Engineer: The target is a ferritin/DPS domain-containing protein from Planctomycetota. Its site is a patch of helix and loop with both charged and nonpolar side chains.

The target sequence is: MEDVCELLNDLLVIENRSLPMYLASARPWSGPEGAAAQAELSKIAVDQRRIVDILGGLIVSRGGMVDMGEFPMEFTDLHDLSVSFVLPQIIRRQRSDIVNIQRIAEQLSSDVACRSIAEEALGSAKGHLELLEELASARTVA

The starting minibinder, 66 residues long, is: GMEEIRKELVEKVKEIREKYGDKLTELEREDHKLDLIEEFYSKLKKNGITDNEEIEKMFREVLKDL

The predicted pose of the binder on its target:
């Protein structure tokens, strides 16, 4: 599969149905020690929504149909636990998403605009991972 | 109940420690911990155990040995 619109939809689903997107939308309770992590999840969700919007426009402009995807069912188990407790799981899934985003970006070499947004998504995801790792490290040091 | 599932988790931790000893990297240990959390949280919910504070406490206490 090398169709540009299929690749863009794969990337859109990663961004739109990530664990940060889920937890930012589903959280009624985060606990006092999880407040910084919850704030970071909200910022990540805003960043990812912007990329989803750009991807949707690119897909439509290339004659494709947008596929918003579905959240994995196992995410429903995680929103009942404290954000600080699931932070390592968030980090592990972020690492997996980065690998998949990089693979997609490499396959978009023939379309400058699509490759450019995929590279922006990759850089953003790496920055988010670093912040999440700093939050996890700061919590264990104190 | 919860005590039976806790004992099963303790046995799984012992099995991993016996299989690998102290040769796991920090990242590999974390992966094992996260896998165990996923498996055993599902078991706890299926058995009607929903006190998440006690569940988190159990995981922290047992998995620190890994």
């Amino acid at each position: 599969m090398e169709d540009v619109c299929e690749l863009l939809n794969d990337l859109l689903v990663i961004e739109n149905r990530s664990l940060p997107m889920y937890l930012a939308s589903a959280r009624p309770w985060s606990g006092p020690e999880g407040a910084a992590a919850q704030a970071e999840l909200s910022k990540i969700a805003v960043d990812q929504r912007r990329i989803v919007d750009i991807l949707g426009g690119l897909i439509v402009s290339r004659g494709g149909m947008v596929d918003m995807g579905e959240f994995p069912m196992e995410f429903t188990d995680l929103h009942d636990l404290s954000v600080s407790f699931v932070l390592p799981q968030i980090i592990r899934r972020q690492r997996s998403d980065i690998v998949n985003i990089q693979r997609i970006a490499e396959q978009l070499s023939s379309d400058v605009a699509c490759r450019s947004i995929a590279e922006e998504a990759l850089g953003s995801a790496k920055g988010h991972l670093e912040l999440l790792e700093e939050l996890a490290s700061a919590r264990t040091v104190a | 109940g919860m005590e039976e599932i806790r004992k099963e988790l303790v046995e799984k931790v012992k099995e991993i420690r016996e299989k690998y000893g102290d040769k796991l990297t920090e990242l590999e240990r974390e992966d094992h911990k996260l896998d165990l959390i996923e498996e055993f949280y599902s078991k706890l919910k299926k058995n009607g155990i929903t006190d998440n504070e006690e569940i988190e406490k159990m995981f922290r206490e047992v998995l620190k040995d890994l």

Analyst: All structures and outcomes here are computed, and none is confirmed by experiment. Each design makes its swaps in the template, meaning the best binder so far, and they carry forward only if it improves on that template.

Engineer: Take L34I, E38I and S42R in the binder's second helix. Leu34 rests against target Pro88, Gln89 and Arg92, Glu38 bonds to the latter two, and Ser42 has no steady partner. How is this design classified?

Analyst: Strongly affinity-reducing, by prediction. It has no reliable placement on the target, so its contacts cannot explain the drop.

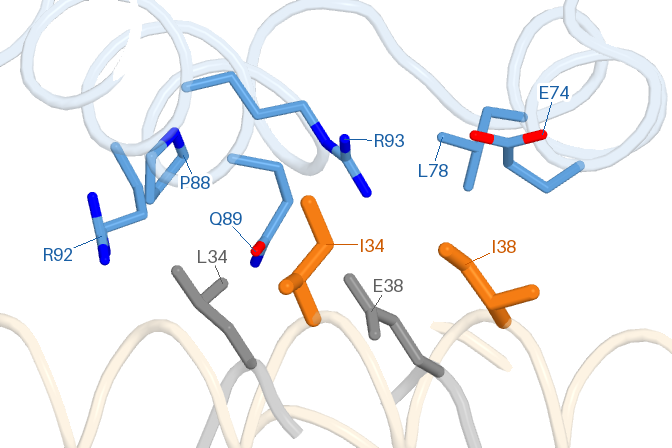
L34I and E38I near target Pro88, Gln89 and Arg92, with old side chains gray, new ones orange and target residues blue. Here and below, any dashes link polar atoms that lie close in one sampled model; a bond that most other predictions lack is treated as absent in the text.

Engineer: Do D35N, E56N and R60E compromise binding? Asp35 forms a salt bridge with target Arg92. In the binder's third helix, Glu56 hydrogen-bonds to target Ser82 and touches Leu81 and Phe85, while Arg60 leans on that same ring.

Analyst: Yes, predicted binding suffers badly, and no dependable pose emerges. Neutralizing two acids may weaken their polar links to the target.

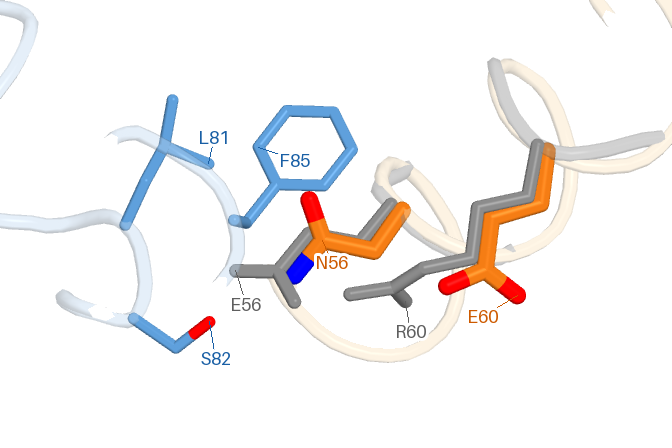
E56N and R60E overlaid on the template's pose, near target Ser82 and Phe85.

Engineer: Do I37L, E38A and D65E enhance affinity? Ile37 touches target Phe85, Glu38 bonds to target Gln89 and Arg92, and Asp65 makes no lasting contact.

Analyst: No, expected affinity is greatly diminished. The binder's position is uncertain, and no single swap can be blamed.

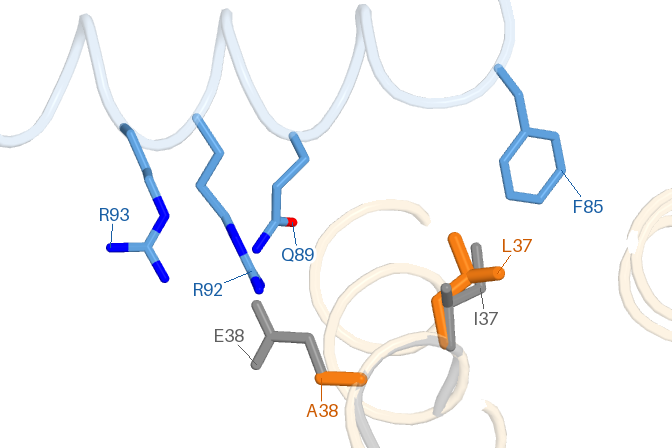
I37L and E38A overlaid on the template's pose, near target Phe85, Gln89 and Arg92.

Engineer: How do E38Y, N52Y and R60I change binding? Asn52, in the third helix, hydrogen-bonds to the backbone of target Asp80 and touches Leu81. Glu38 meets target Gln89 and Arg92, and Arg60 meets target Phe85.

Analyst: They sharply erode modelled binding, leaving no convincing arrangement. Two bulky rings may be hard to accommodate.

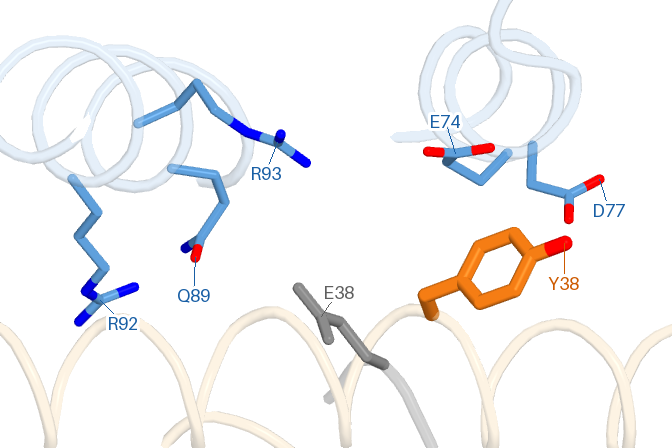
E38Y near target Gln89, Arg92 and Arg93.

Engineer: Classify N52E, E56R and F59L. Asn52 and Glu56 hold the target's loop from Asp80 to Ser82, and Phe59 lies against target Phe85.

Analyst: Heavily affinity-reducing in the prediction, with no settled pose. Arginine cannot accept hydrogen bonds as glutamate does, which may undo the link to target Ser82.

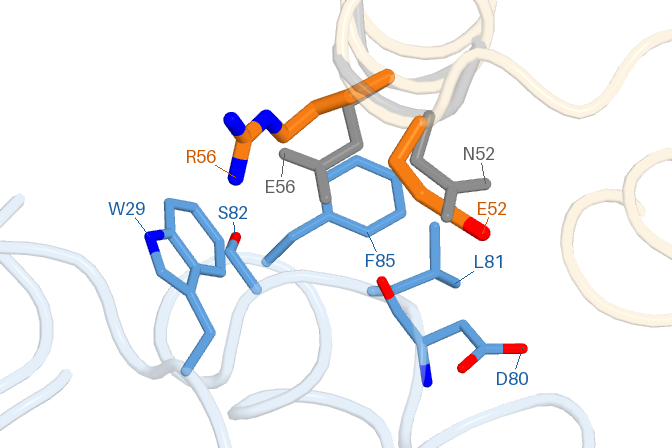
E56R and N52E overlaid on the template's pose, near target Asp80, Ser82 and Phe85.

Engineer: Do Y41F, K45M and N52H compromise binding? Tyr41 touches target Asp77 and Leu81, Lys45 pairs with target Asp77 and Asp80, and Asn52 meets target Asp80 and Leu81.

Analyst: Yes, computed binding falls steeply, and the docking is unresolved. Removing a positive charge beside two target acids plausibly contributes.

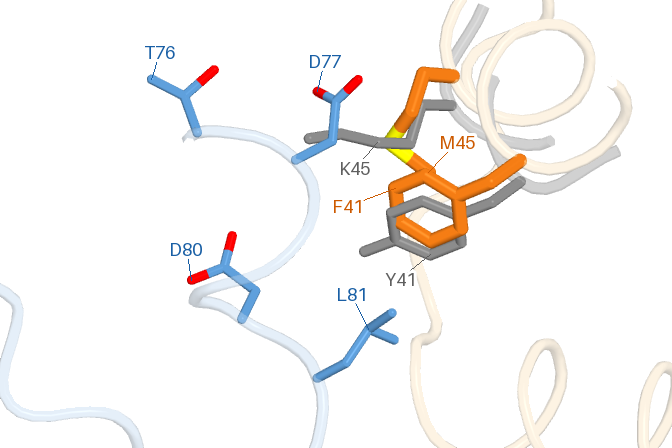
Y41F and K45M near target Asp77, Asp80 and Leu81.

Engineer: Do L27K, N52D and R60N enhance affinity? Leu27 grazes target Arg95, Asn52 bonds to target Asp80, and Arg60 touches target Phe85.

Analyst: No, predicted affinity is diminished. Binder Asn60 keeps the ring contact, but Lys27 now sits near target Arg95, and Asp52 against target Asp80. Both pairings bring like charges together, so repulsion is a likely cost.

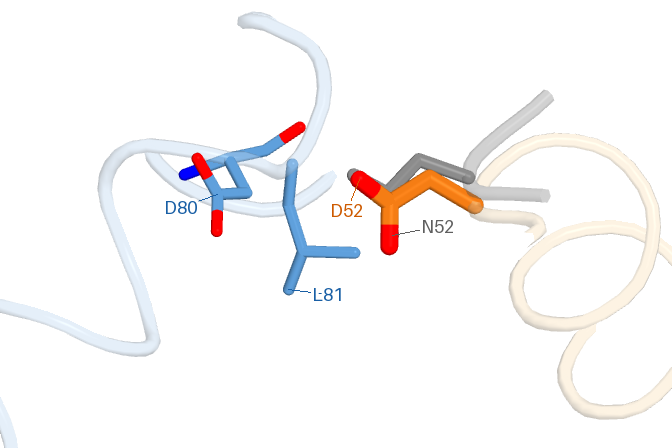
N52D beside target Asp80 and Leu81.

Engineer: What do D31E, L34I and E56L do to binding? Asp31 has a salt bridge and a backbone hydrogen bond with target Arg92. Leu34 touches target Pro88, Gln89 and Arg92, and Glu56 bonds to target Ser82.

Analyst: They erode expected binding severely, and the binder finds no clear seat. Leucine's side chain cannot hydrogen-bond to that serine, which may be part of the cause.

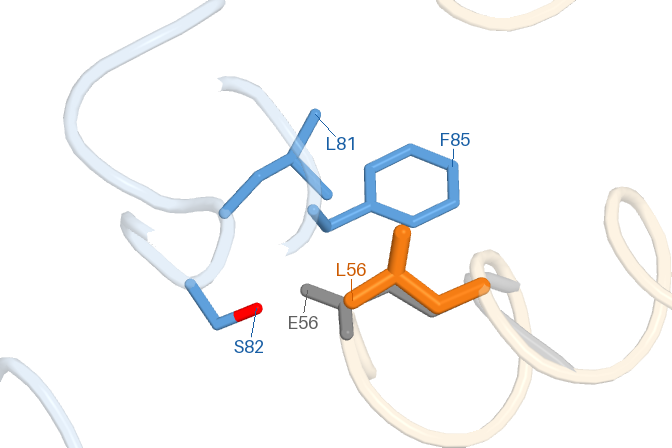
E56L overlaid on the template's pose, near target Leu81, Ser82 and Phe85.

Engineer: How would you class D31E, N52E and K64R? Asp31 pairs with target Arg92, Asn52 bonds to target Asp80, and Lys64 has no regular partner.

Analyst: As strongly reducing predicted affinity. No trustworthy pose appears, though an acid at binder position 52 may again repel target Asp80.

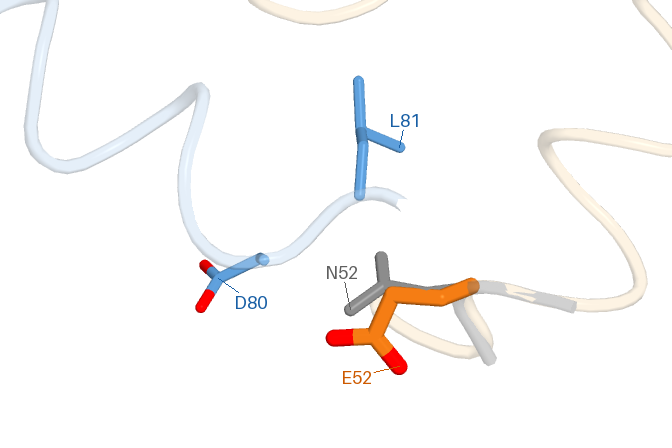
N52E beside target Asp80 and Leu81.

Engineer: Do Y41F, K45R and F59I compromise binding? Tyr41 lies on target Asp77 and Leu81, Lys45 bridges target Asp77 and Asp80, and Phe59 meets target Phe85.

Analyst: Yes, modelled binding is weaker, and the placement is doubtful. The charges are preserved, so shape or hydrogen bonding may matter, but the cause is unresolved.

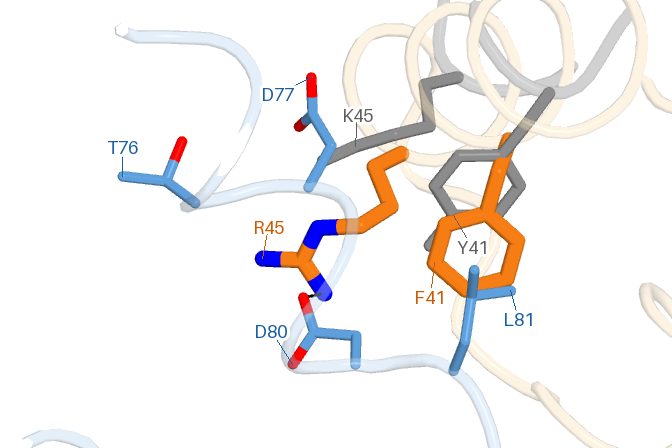
Y41F and K45R near target Asp77, Asp80 and Leu81.

Engineer: Do L34I, I37T and Y41V enhance affinity? Along the second helix, Leu34 touches target Pro88, Gln89 and Arg92, Ile37 touches target Phe85, and Tyr41 touches target Asp77 and Leu81.

Analyst: Yes, predicted affinity is greatly enhanced, and this design becomes the template. The new residues keep the same partners. Elsewhere, binder Asn52 gains a hydrogen bond to target Asp80, and binder Arg60 leaves target Phe85.

Smaller side chains at 37 and 41 may let the helices settle better against the target, though no swap is isolated. L34I also appears in two losing designs, so a swap cannot be judged from its group's result alone.

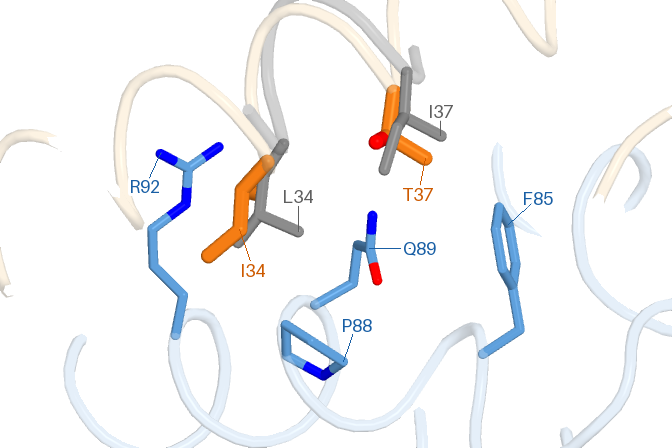
L34I and I37T near target Phe85, Pro88, Gln89 and Arg92.

Engineer: How do N52K, E56A and F59V alter binding? Asn52 bonds to target Asp80, Glu56 to target Ser82, and Phe59 rests on target Phe85.

Analyst: Computed binding erodes drastically, without a credible pose. Alanine and valine may be too short to maintain the serine and ring contacts.

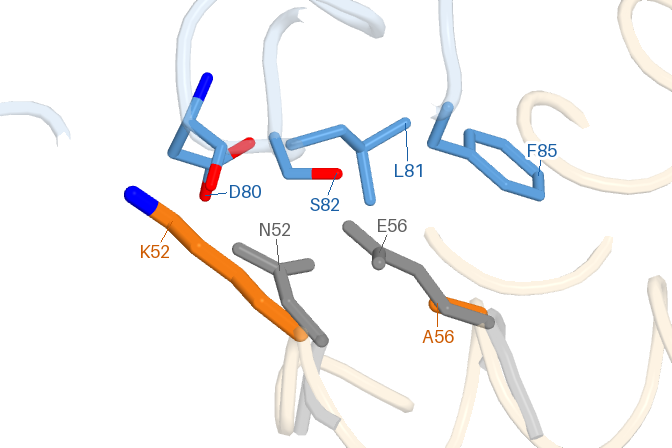
N52K and E56A overlaid on the template's pose, near target Asp80, Ser82 and Phe85.

Engineer: Classify D31E, N52E and E56R. The old residues bond to target Arg92, Asp80 and Ser82, respectively.

Analyst: Strongly affinity-reducing, as modelled, with the binder's location unclear. N52E and E56R again fare poorly together, perhaps by disturbing both ends of the grip on the target loop.

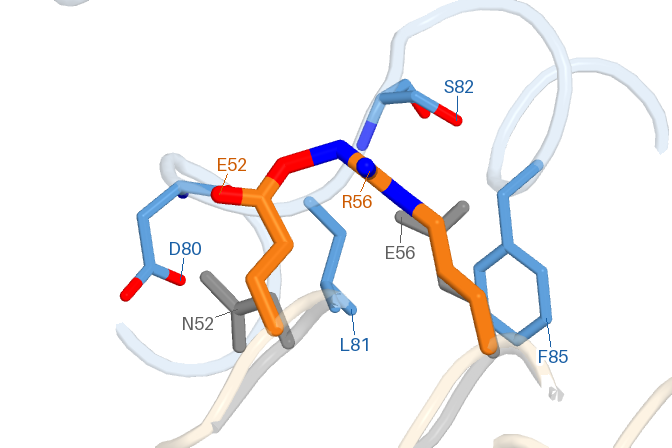
E56R and N52E overlaid on the template's pose, near target Asp80, Leu81 and Ser82.

Engineer: Do E30Y, N52Q and E56P compromise binding? Glu30 only brushes target Pro88, while Asn52 and Glu56 bond to the target loop.

Analyst: Yes, predicted binding is far weaker, and no firm pose results. Proline lacks glutamate's hydrogen-bonding side chain and may also distort the third helix.

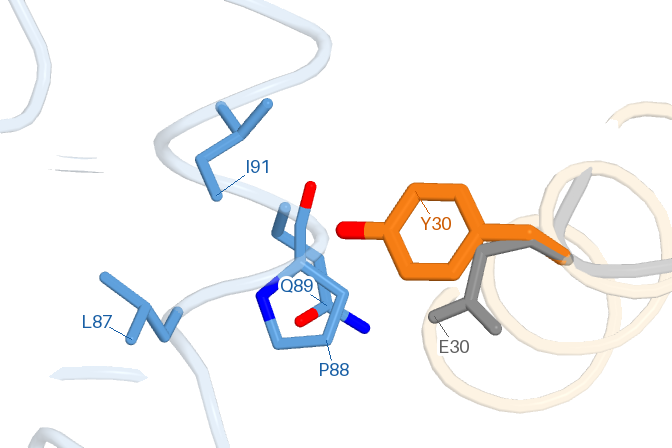
E30Y overlaid on the template's pose, near target Leu87, Pro88 and Ile91.

Engineer: Do N52W, E56K and F59I enhance affinity? Asn52 meets target Asp80 and Leu81, Glu56 bonds to target Ser82, and Phe59 touches target Phe85.

Analyst: No, expected affinity is much diminished, and the complex is poorly defined. Added bulk and a reversed charge may both fit badly against the loop.

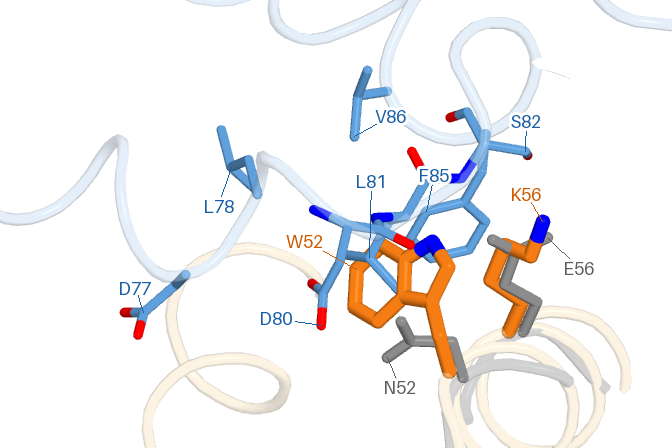
N52W and E56K overlaid on the template's pose, near target Asp80, Leu81 and Ser82.

Engineer: How do E38I, S42R and N52S change binding? Glu38 touches target Gln89 and pairs with Arg92, Ser42 grazes target Asp77, and Asn52 bonds to target Asp80 and touches Leu81.

Analyst: They boost predicted binding, and this design becomes the template. Arg42 forms a salt bridge with target Asp77. Ile38 keeps target Gln89 but gives up the bridge to Arg92, and Ser52 keeps only target Leu81. Binder Ile34 also loses target Gln89, and binder Val41 loses target Asp77.

The new charge pair may outweigh those losses. E38I and S42R also belong to the first design, so their value seems to depend on what sits at binder positions 37, 41 or 52.

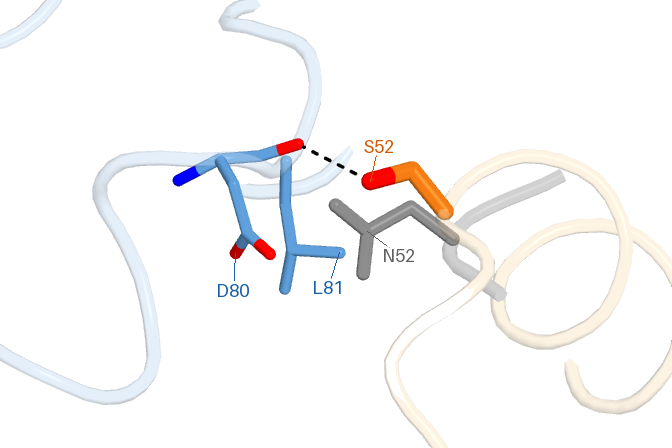
N52S beside target Asp80 and Leu81.

Engineer: How do I34K, R42K and E56V classify? Ile34 lies against target Pro88 and Arg92, Arg42 pairs with target Asp77, and Glu56 meets target Ser82 and Phe85.

Analyst: As sharply reducing computed affinity, with no reliable docking. Lys34 may repel target Arg92, and valine cannot replace the hydrogen bonds to target Ser82.

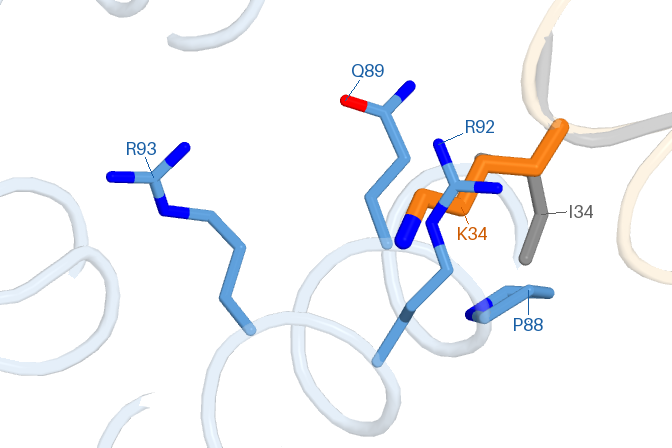
I34K overlaid on the template's pose, near target Pro88, Gln89 and Arg92.

Engineer: Do L27M, S52R and E56D compromise binding? Leu27 skims target Arg95, Ser52 touches target Leu81, and Glu56 bonds to target Ser82.

Analyst: Yes, modelled binding drops a long way, and the pose is uncertain. Aspartate keeps the charge but may fall short of that serine, while arginine may crowd the loop.

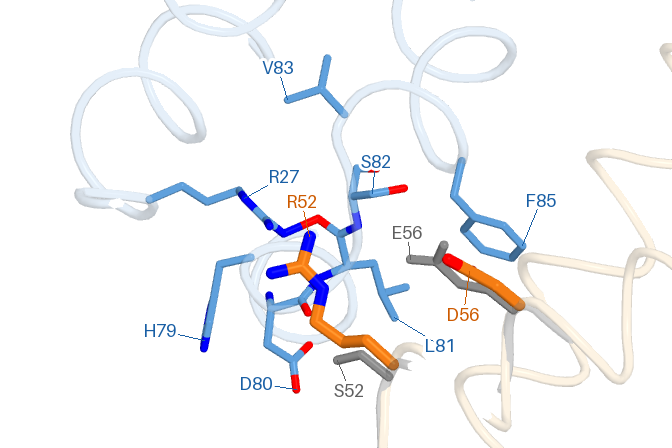
E56D and S52R overlaid on the template's pose, near target Asp80, Leu81 and Ser82.

Engineer: Which design is best overall?

Analyst: The one carrying L34I, I37T, Y41V, E38I, S42R and N52S. It is predicted to bind far better than the start, with a confidently modelled interface.

Its sequence is: GMEEIRKELVEKVKEIREKYGDKLTELEREDHKIDLTIEFVRKLKKNGITDSEEIEKMFREVLKDL

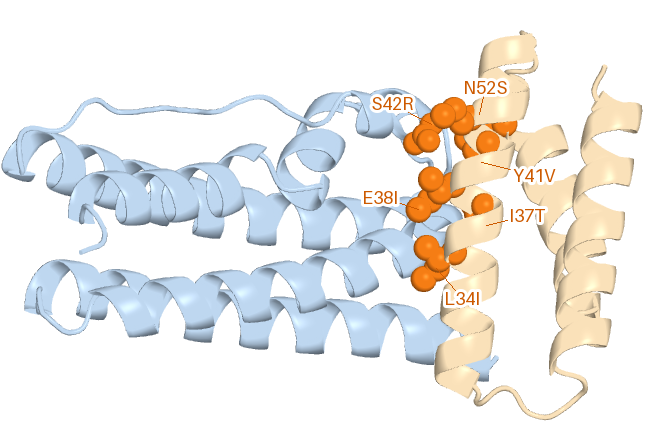
The final complex, with the target pale blue, the binder pale orange and side chains that differ from the start as orange spheres.

Engineer: What does this target want from a binder?

Analyst: The predictions favor a nonpolar center flanked by complementary charges. Binder Thr37, Val41 and Phe59 gather around target Phe85, suggesting compact side chains at 37 and 41 and an aromatic ring at 59. Binder Ile34 and Ile38 extend the packing to target Pro88 and Gln89. On one flank, binder Asp31 and Asp35 pair with target Arg92. On the other, binder Arg42 and Lys45 pair with target Asp77 and Asp80.

At the loop, they favor a small, neutral polar residue at binder position 52 and glutamate at 56, which reaches both the backbone and side chain of target Ser82. Every design replacing Glu56 fares far worse, though always alongside other swaps. The predictions also argue against losing binder Phe59, putting an acid or a bulky residue at 52, and placing positive charges beside target Arg92 or Arg95.